# Editing an antibody Fv against a DUF4189 domain-containing protein

The target, a DUF4189 domain-containing protein: MPALSRLLPLAFSFLASLTFTVSPASAQDGPVAMAFAVAPEQAYGECVAASPQEAAACAMKQCIDGGAAEEDCALVASCFPSGWTARLGIQHSQGVHWAEYHCGWDSRAALEAAMKIACDLKRRKDIDMCIITQIWDKDGKPQMEE

The starting Fv, with its heavy (HC) and light (LC) variable domains: VH: EVQLQQSGAELVKPGASVKLSCTASGFSILYYVMHWVKQRPEQGLEWIGRIIDFNGDTKYDPKFQGKATITADTSSNTAYLQLSSLTSEDTAVYYCARDFYFEYWGQGTTLTVSS VL: DIVLTQSQKFMSTSVGDRVSVTCKASQNVNRYLAWYQQKPGQSPKALIYSASTRASGVPDRFTGSGSGTDFTLTISNVQSEDLAEYFCQQYYGAIYTFGGGTKLEIK

Here is the predicted structure of the unmutated complex.
Amino acid sequence: MPALSRLLPLAFSFLASLTFTVSPASAQDGPVAMAFAVAPEQAYGECVAASPQEAAACAMKQCIDGGAAEEDCALVASCFPSGWTARLGIQHSQGVHWAEYHCGWDSRAALEAAMKIACDLKRRKDIDMCIITQIWDKDGKPQMEE
Amino acid sequence: EVQLQQSGAELVKPGASVKLSCTASGFSILYYVMHWVKQRPEQGLEWIGRIIDFNGDTKYDPKFQGKATITADTSSNTAYLQLSSLTSEDTAVYYCARDFYFEYWGQGTTLTVSS
Amino acid sequence: DIVLTQSQKFMSTSVGDRVSVTCKASQNVNRYLAWYQQKPGQSPKALIYSASTRASGVPDRFTGSGSGTDFTLTISNVQSEDLAEYFCQQYYGAIYTFGGGTKLEIK
């Protein structure tokens, strides 16, 4: 579970502090999968696993366990190999906030260059804010303290 | 470990400009929203604006448009507030703060505008 | 701009009491509302964010409630060190705003 201080824009009301170990991907030779599920303004799931199927199931379960209605959780990103991943915090001009996930990048530098394009507000209609809120390395390890 | 260290008190004359600084430690300002807040005793807390260093985006309360300019220098990990055409109405304590709600605040910088 | 109104500018209470500070928004801010405590001569300190979540290190006698337009900070078992000014703040809109503040005095 991400740190509570970085809960904008989702206002992640998942007040249960659940950190999830996805055993045993951390010691595996070879790539890992990551998957991300979102229920807008309710909850989300962020998982690393050895396979795309495991990561997706884990992400959906986290979203539901975070208190979202099951029908509101949707898988929004899935990558294998996971590569480098960013979570963007987005604020719409009408006040709605959400997370946006971009995975599968070959390096941190490539990811950051791509996120400058994704967060170019001149290209994104009706967005008042776009900011990186987390980066995961190619092993699914978070790079920012929350 | 997270700290926001602001520059020292300023005494300036009307019509001048001033540039206040807020240096971060324990995190990189590149990935965080940095805010400036004005406080006068009778006026309470007033949000001036914010910068997102990563994409250079700034936003200001309309009351401060033309008065305030917020910048950031990633290499020095410092956010700046420049105030122009100073008047007695600019006499206040100025705070920097980090992120979406303000869990971390600088210690404040007192600005006095007096002839 | 979204206006936050704290209708009571001053409140007086005694150690051990329960006190409630109110904040009313001019339009729906969902749960994107924070409460700050400012003691004399100090920077503001976050107490509550997301309407009801306590910031790190804040005693559980501070509770936040509400959503939409009507919000309340409740201090149970008031302590002498709770002498401060309390501000609400919304971070829903692109332009952030603060309430006018409520000064809590301890008799």

Numbering is sequential along each chain, with no antibody scheme. Binder residues carry an HC or LC label, and all others belong to the target.

In the starting complex, the HC loops cover a hydrophobic stretch of target strand, including Met129, Ile131 and Ile132, and reach a helix bearing Glu112, Met115 and Lys116. The LC meets a more polar surface around Glu41, Gln91 and His97. All the structures and binding effects here are computed predictions rather than measurements.

Variant 1. HC I52V + LC R31S trims a CDR-H2 isoleucine resting on Met129 and Ile131, and removes a CDR-L1 arginine that grazes Glu41 and Gln42. This variant is predicted to bind more avidly than the start and becomes the incumbent. HC Val52 keeps both partners, LC Ser31 meets Leu10, and HC Val33 now reaches Met129, though LC Asn30 loses its hydrogen bond to Glu41. Smaller side chains may let the loops settle closer, but neither edit can take sole credit.

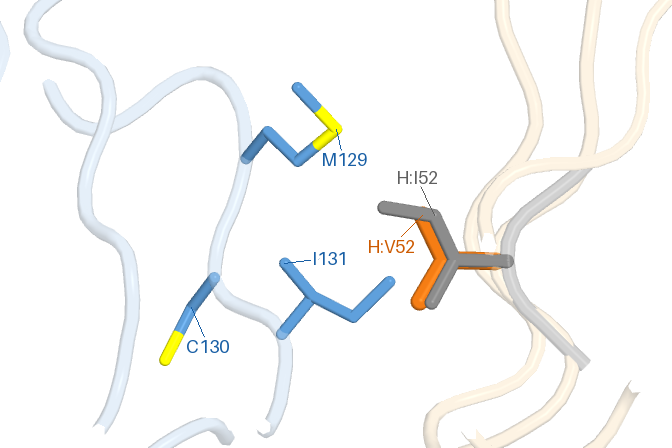
HC I52V beside target Met129 and Ile131, with the old side chain gray, the new one orange and target residues blue. Each close-up shows one of several predicted models, with close polar atoms joined by dashes; some don't hold up in repeat predictions, and the text doesn't count them.

Variant 2. LC S31R + LC A94S restores arginine where serine touches Leu10, and adds a hydroxyl to the CDR-L3 alanine lying against Asp128. The predicted outcome is no real change in binding, so the incumbent stays. LC Ser94 hydrogen-bonds to Gln91 and Asp128, while LC Arg31 only brushes Met1. The edits may offset each other, or the new bonds may merely replace bonds to water.

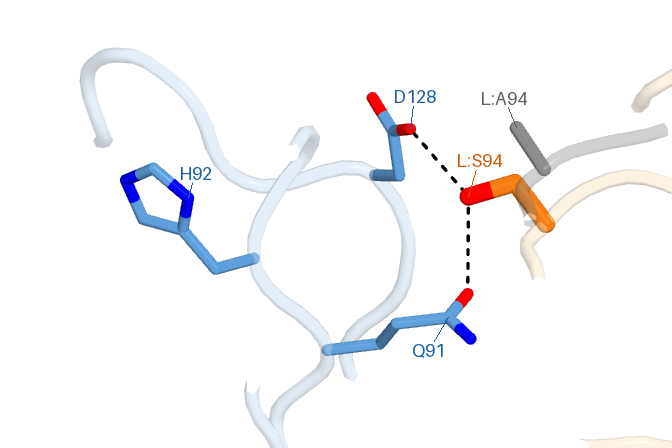
LC A94S with target Gln91, His92 and Asp128.

Variant 3. HC V33W + LC Y32S enlarges the CDR-H1 valine on Met129 and removes a CDR-L1 ring that contacts Pro9 and His97. The pair sharply weakens predicted affinity and is dropped. No reliable pose emerges, so new contacts cannot be read. Tryptophan may crowd the strand, serine may leave a gap, or both.

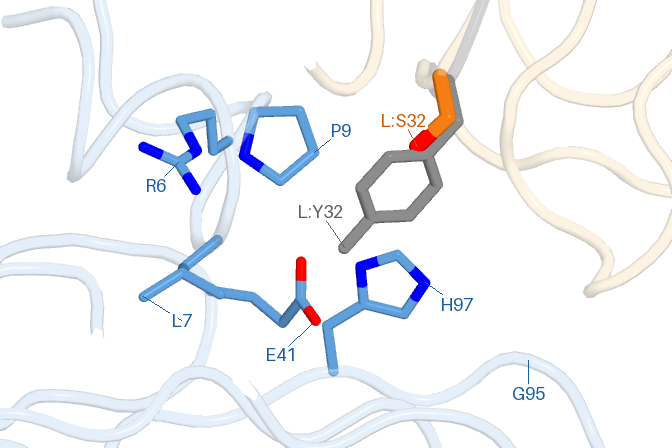
LC Y32S, laid onto the incumbent's pose, near target Pro9, Glu41 and His97.

Variant 4. HC V33I + LC A94S adds one carbon to the valine on Met129 and a hydroxyl to the alanine on Asp128. The computed verdict is a probable improvement, and both edits carry forward. HC Ile33 spans Met129 and Ile131, HC Arg50 also leans on Met129, and LC Ser94 hydrogen-bonds to Asp128. Fuller hydrophobic packing is a plausible reason, although the serine may contribute too.

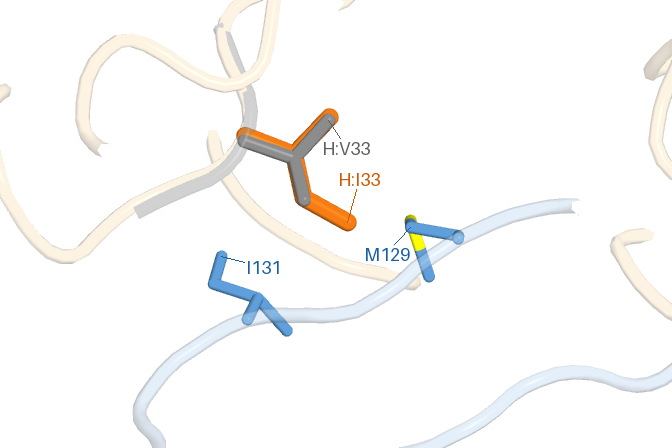
HC V33I beside target Met129 and Ile131.

Variant 5. HC I33A + HC D57R shortens the isoleucine on Met129 and Ile131, and reverses the charge of a CDR-H2 aspartate touching Leu121. Modeling suggests that the binder loses a great deal of affinity, and the incumbent stands. The variant cannot be placed on the target with confidence. Alanine could leave a hollow over the strand, and the long, positive arginine may fit poorly.

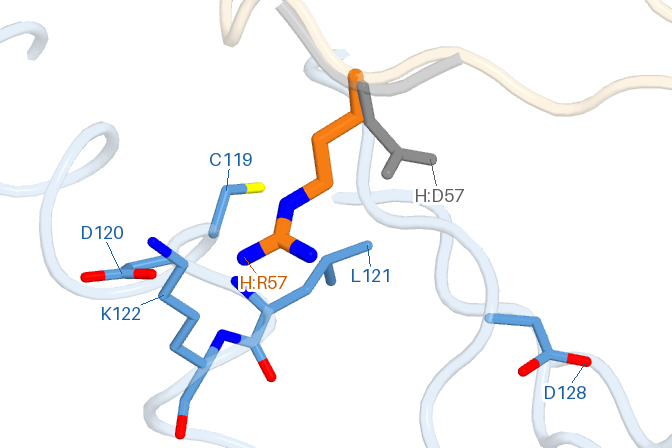
HC D57R, laid onto the incumbent's pose, near target Asp120, Leu121 and Lys122.

Variant 6. HC Y31A + LC Y49I + LC S94D alters three sites. HC Tyr31, in CDR-H1, hydrogen-bonds to Arg108 and Glu112 and lies against Ile132, Ile135 and Met144. Framework LC Tyr49 has no lasting target contact, and LC Ser94 bonds to Asp128. This variant is expected to bind far less avidly than the incumbent and is set aside. Its pose is uncertain, but losing a well-connected ring and placing a negative charge beside Asp128 are both plausible costs.

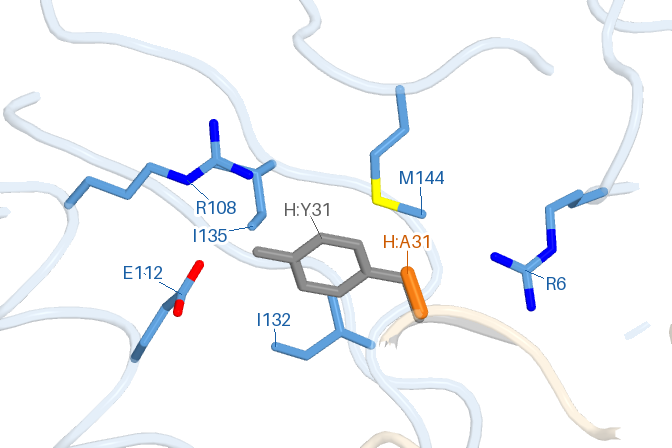
HC Y31A, laid onto the incumbent's pose, among target Arg108, Glu112, Ile132, Ile135 and Met144.

Variant 7. HC G56D + HC E103D + LC G93I changes two residues without stable target contacts, in CDR-H2 and CDR-H3, and a CDR-L3 glycine that skims Gln91. The predicted outcome is a gain in binding, making this the incumbent. LC Ile93 rests against Gln94 and LC Tyr96 gains a hydrogen bond to Gln91, while LC Ser94 gives up its packing with Asp128. Neither new aspartate engages the target steadily. The added CDR-L3 surface may explain the gain, though indirect help from the HC edits remains possible.

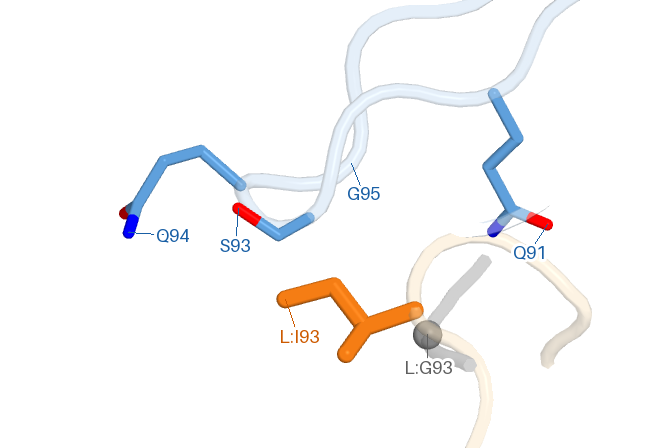
LC G93I with target Gln91, Ser93, Gln94 and Gly95.

Variant 8. HC V52A + HC K59Q shrinks the valine on Met129 and Ile131, and replaces a CDR-H2 lysine that forms a salt bridge with Asp128. The pair weakens predicted affinity and is not kept. HC Ala52 reaches only Met129, and HC Gln59 hardly meets Asp128. New contacts elsewhere, including HC Ile33 on Ile131, apparently fail to make up for the lost packing and charge pairing.

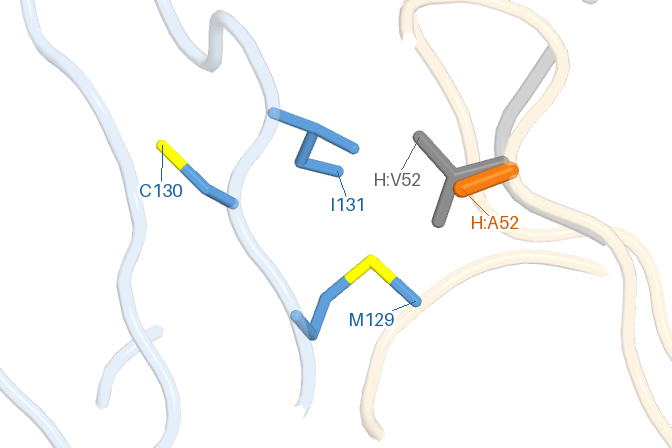
HC V52A beside target Met129, Cys130 and Ile131.

Variant 9. HC F100E + LC T53N replaces the CDR-H3 ring that contacts Arg6, Met129, Ile131 and Thr133, along with a CDR-L2 threonine grazing Ser13. The computed verdict is a probable impairment, so the incumbent remains. HC Glu100 turns to Leu4 and Ser5, hydrogen-bonding to the Ser5 backbone and to His97, while LC Asn53 just reaches Pro9. These polar bonds seem a poor trade for a ring covering hydrophobic side chains.

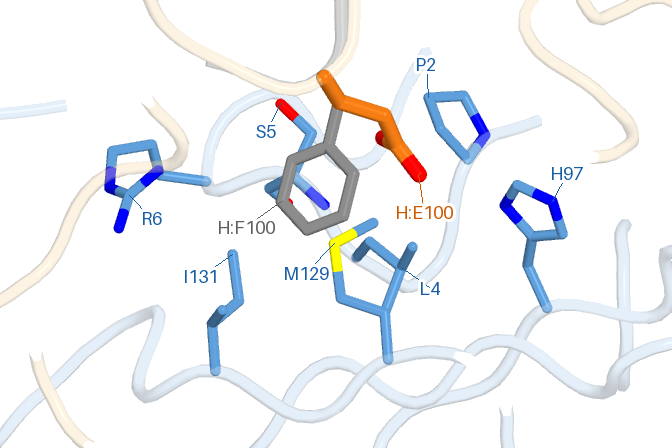
HC F100E with target Leu4, Ser5, His97, Met129 and Ile131.

Variant 10. HC F54I + LC I93S swaps out the CDR-H2 ring set against Met115, Lys116 and Ile132, and the isoleucine on Gln94. Modeling suggests a large loss of affinity, and neither edit is retained. HC Ile54 holds only Ile132, LC Ser93 makes glancing contact with Gln91, and the bond from LC Tyr96 to Gln91 disappears. A branched side chain probably cannot bridge helix and strand as phenylalanine does, though the LC edit may share the blame.

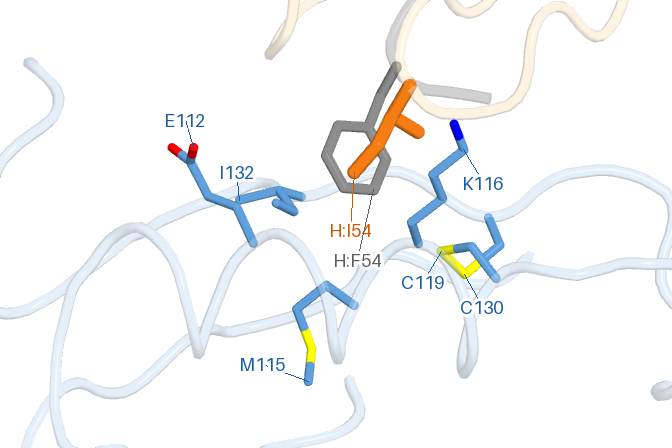
HC F54I among target Met115, Lys116 and Ile132.

Variant 11. HC L30I + HC I33T + LC S52K changes a CDR-H1 leucine that brushes Glu112, the isoleucine on Met129, and a CDR-L2 serine with no regular partner. This variant is predicted to bind far less avidly than the incumbent and is discarded. HC Thr33 still touches Met129, the other two make no lasting contact, and LC Tyr32 loses a hydrogen bond to Glu41. A hydroxyl may be unwelcome beside Met129, but the contacts do not explain so large a drop.

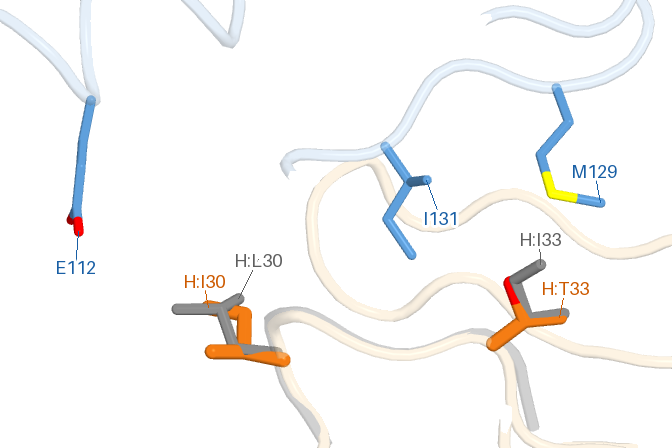
HC I33T + HC L30I with target Glu112, Met129 and Ile131.

Variant 12. HC F100I + LC Y91A removes the ring on Arg6, Met129, Ile131 and Thr133, plus a CDR-L3 tyrosine whose backbone bonds to His97. The predicted outcome is a loss of binding, leaving the incumbent in place. The pose shifts, HC Ile100 only skims Gln91 and Met129, and the LC Ala91 backbone bonds to Gln91. Hydrophobicity alone may be insufficient at HC position 100, although the LC edit could also cause the shift.

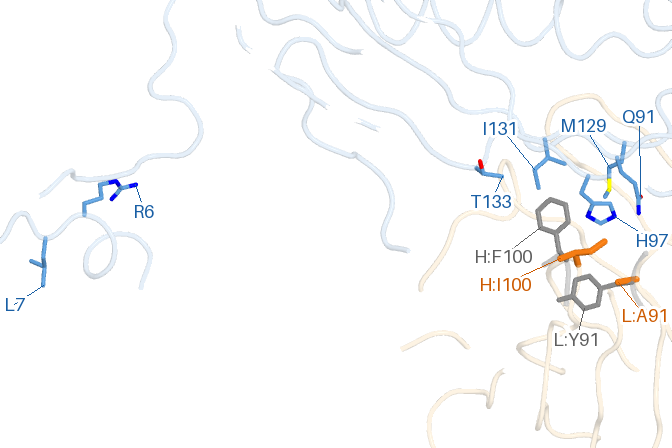
HC F100I + LC Y91A with target Gln91, His97, Met129, Ile131 and Thr133.

Variant 13. HC L30I + HC Y31F + HC Y32H reworks CDR-H1 at the leucine near Glu112, the tyrosine bonded to Arg108 and Glu112, and the tyrosine against Arg6. The trio greatly weakens predicted affinity and is dropped. HC Phe31 keeps Ile132, Ile135 and Met144 but loses the hydrogen bonds, and its two edited neighbors hold no steady contact. The binder also moves, and HC Asp99 loses its salt bridge to Arg6. The HC Tyr31 hydroxyl probably matters, though it is not tested alone.

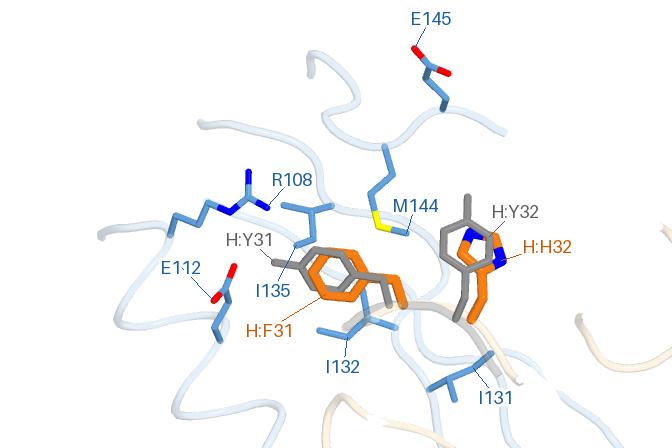
HC Y31F + HC Y32H near target Arg108, Glu112, Ile132, Ile135 and Met144.

Variant 14. HC F100E + LC Y32F puts a charge in place of the ring on Arg6, Met129, Ile131 and Thr133, and strips the hydroxyl from a tyrosine that touches Pro9 and His97 and bonds to Glu41. The computed verdict is a probable impairment, and the incumbent holds. HC Glu100 hydrogen-bonds to His97 but abandons the hydrophobic strand, while LC Phe32 keeps only His97. Glutamate again seems ill suited here, and the missing Glu41 bond may add to the cost.

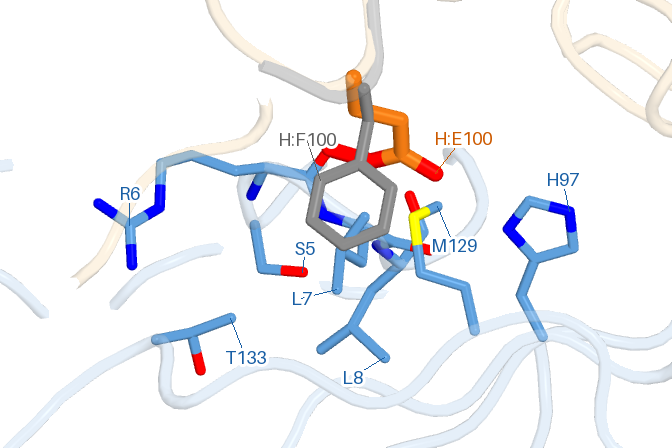
HC F100E with target Arg6, His97, Met129 and Thr133.

The best design overall is variant 7, predicted to bind far better than the start, with a confidently modeled interface. It carries HC V33I + HC I52V + HC G56D + HC E103D and LC R31S + LC G93I + LC A94S.

Its sequence: VH: EVQLQQSGAELVKPGASVKLSCTASGFSILYYIMHWVKQRPEQGLEWIGRIVDFNDDTKYDPKFQGKATITADTSSNTAYLQLSSLTSEDTAVYYCARDFYFDYWGQGTTLTVSS VL: DIVLTQSQKFMSTSVGDRVSVTCKASQNVNSYLAWYQQKPGQSPKALIYSASTRASGVPDRFTGSGSGTDFTLTISNVQSEDLAEYFCQQYYISIYTFGGGTKLEIK

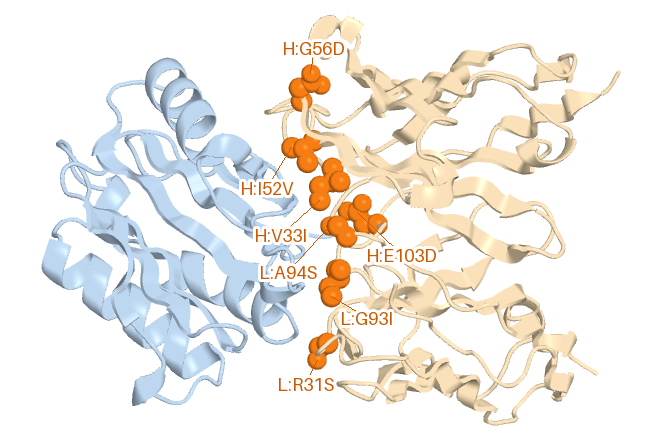
The whole final complex, with the target pale blue, the binder pale orange and side chains that differ from the start as orange spheres.

For this target, the predictions favor aromatic anchors around a closely fitted hydrophobic center. HC Phe100 covers Met129, Ile131 and Thr133, and HC Phe54 links Ile132 to the helix. Tyrosine suits HC position 31 and LC position 32, where it combines packing with hydrogen bonds to charged target residues. Over Met129, medium-sized branched side chains fare best: HC Ile33 and HC Val52.

Around that center, the favored design pairs HC Lys59 with Asp128 and HC Asp99 with Arg6. It sets LC Ile93 against Gln94 and offers Gln91 hydrogen bonds from LC Ser94 and LC Tyr96.

Because the edits come in groups, each single-position rule is an inference. With that caveat, the predictions argue against removing the anchor rings or their hydroxyls, making HC position 33 tiny, bulky or polar, and placing a negative charge on the hydrophobic strand or beside Asp128.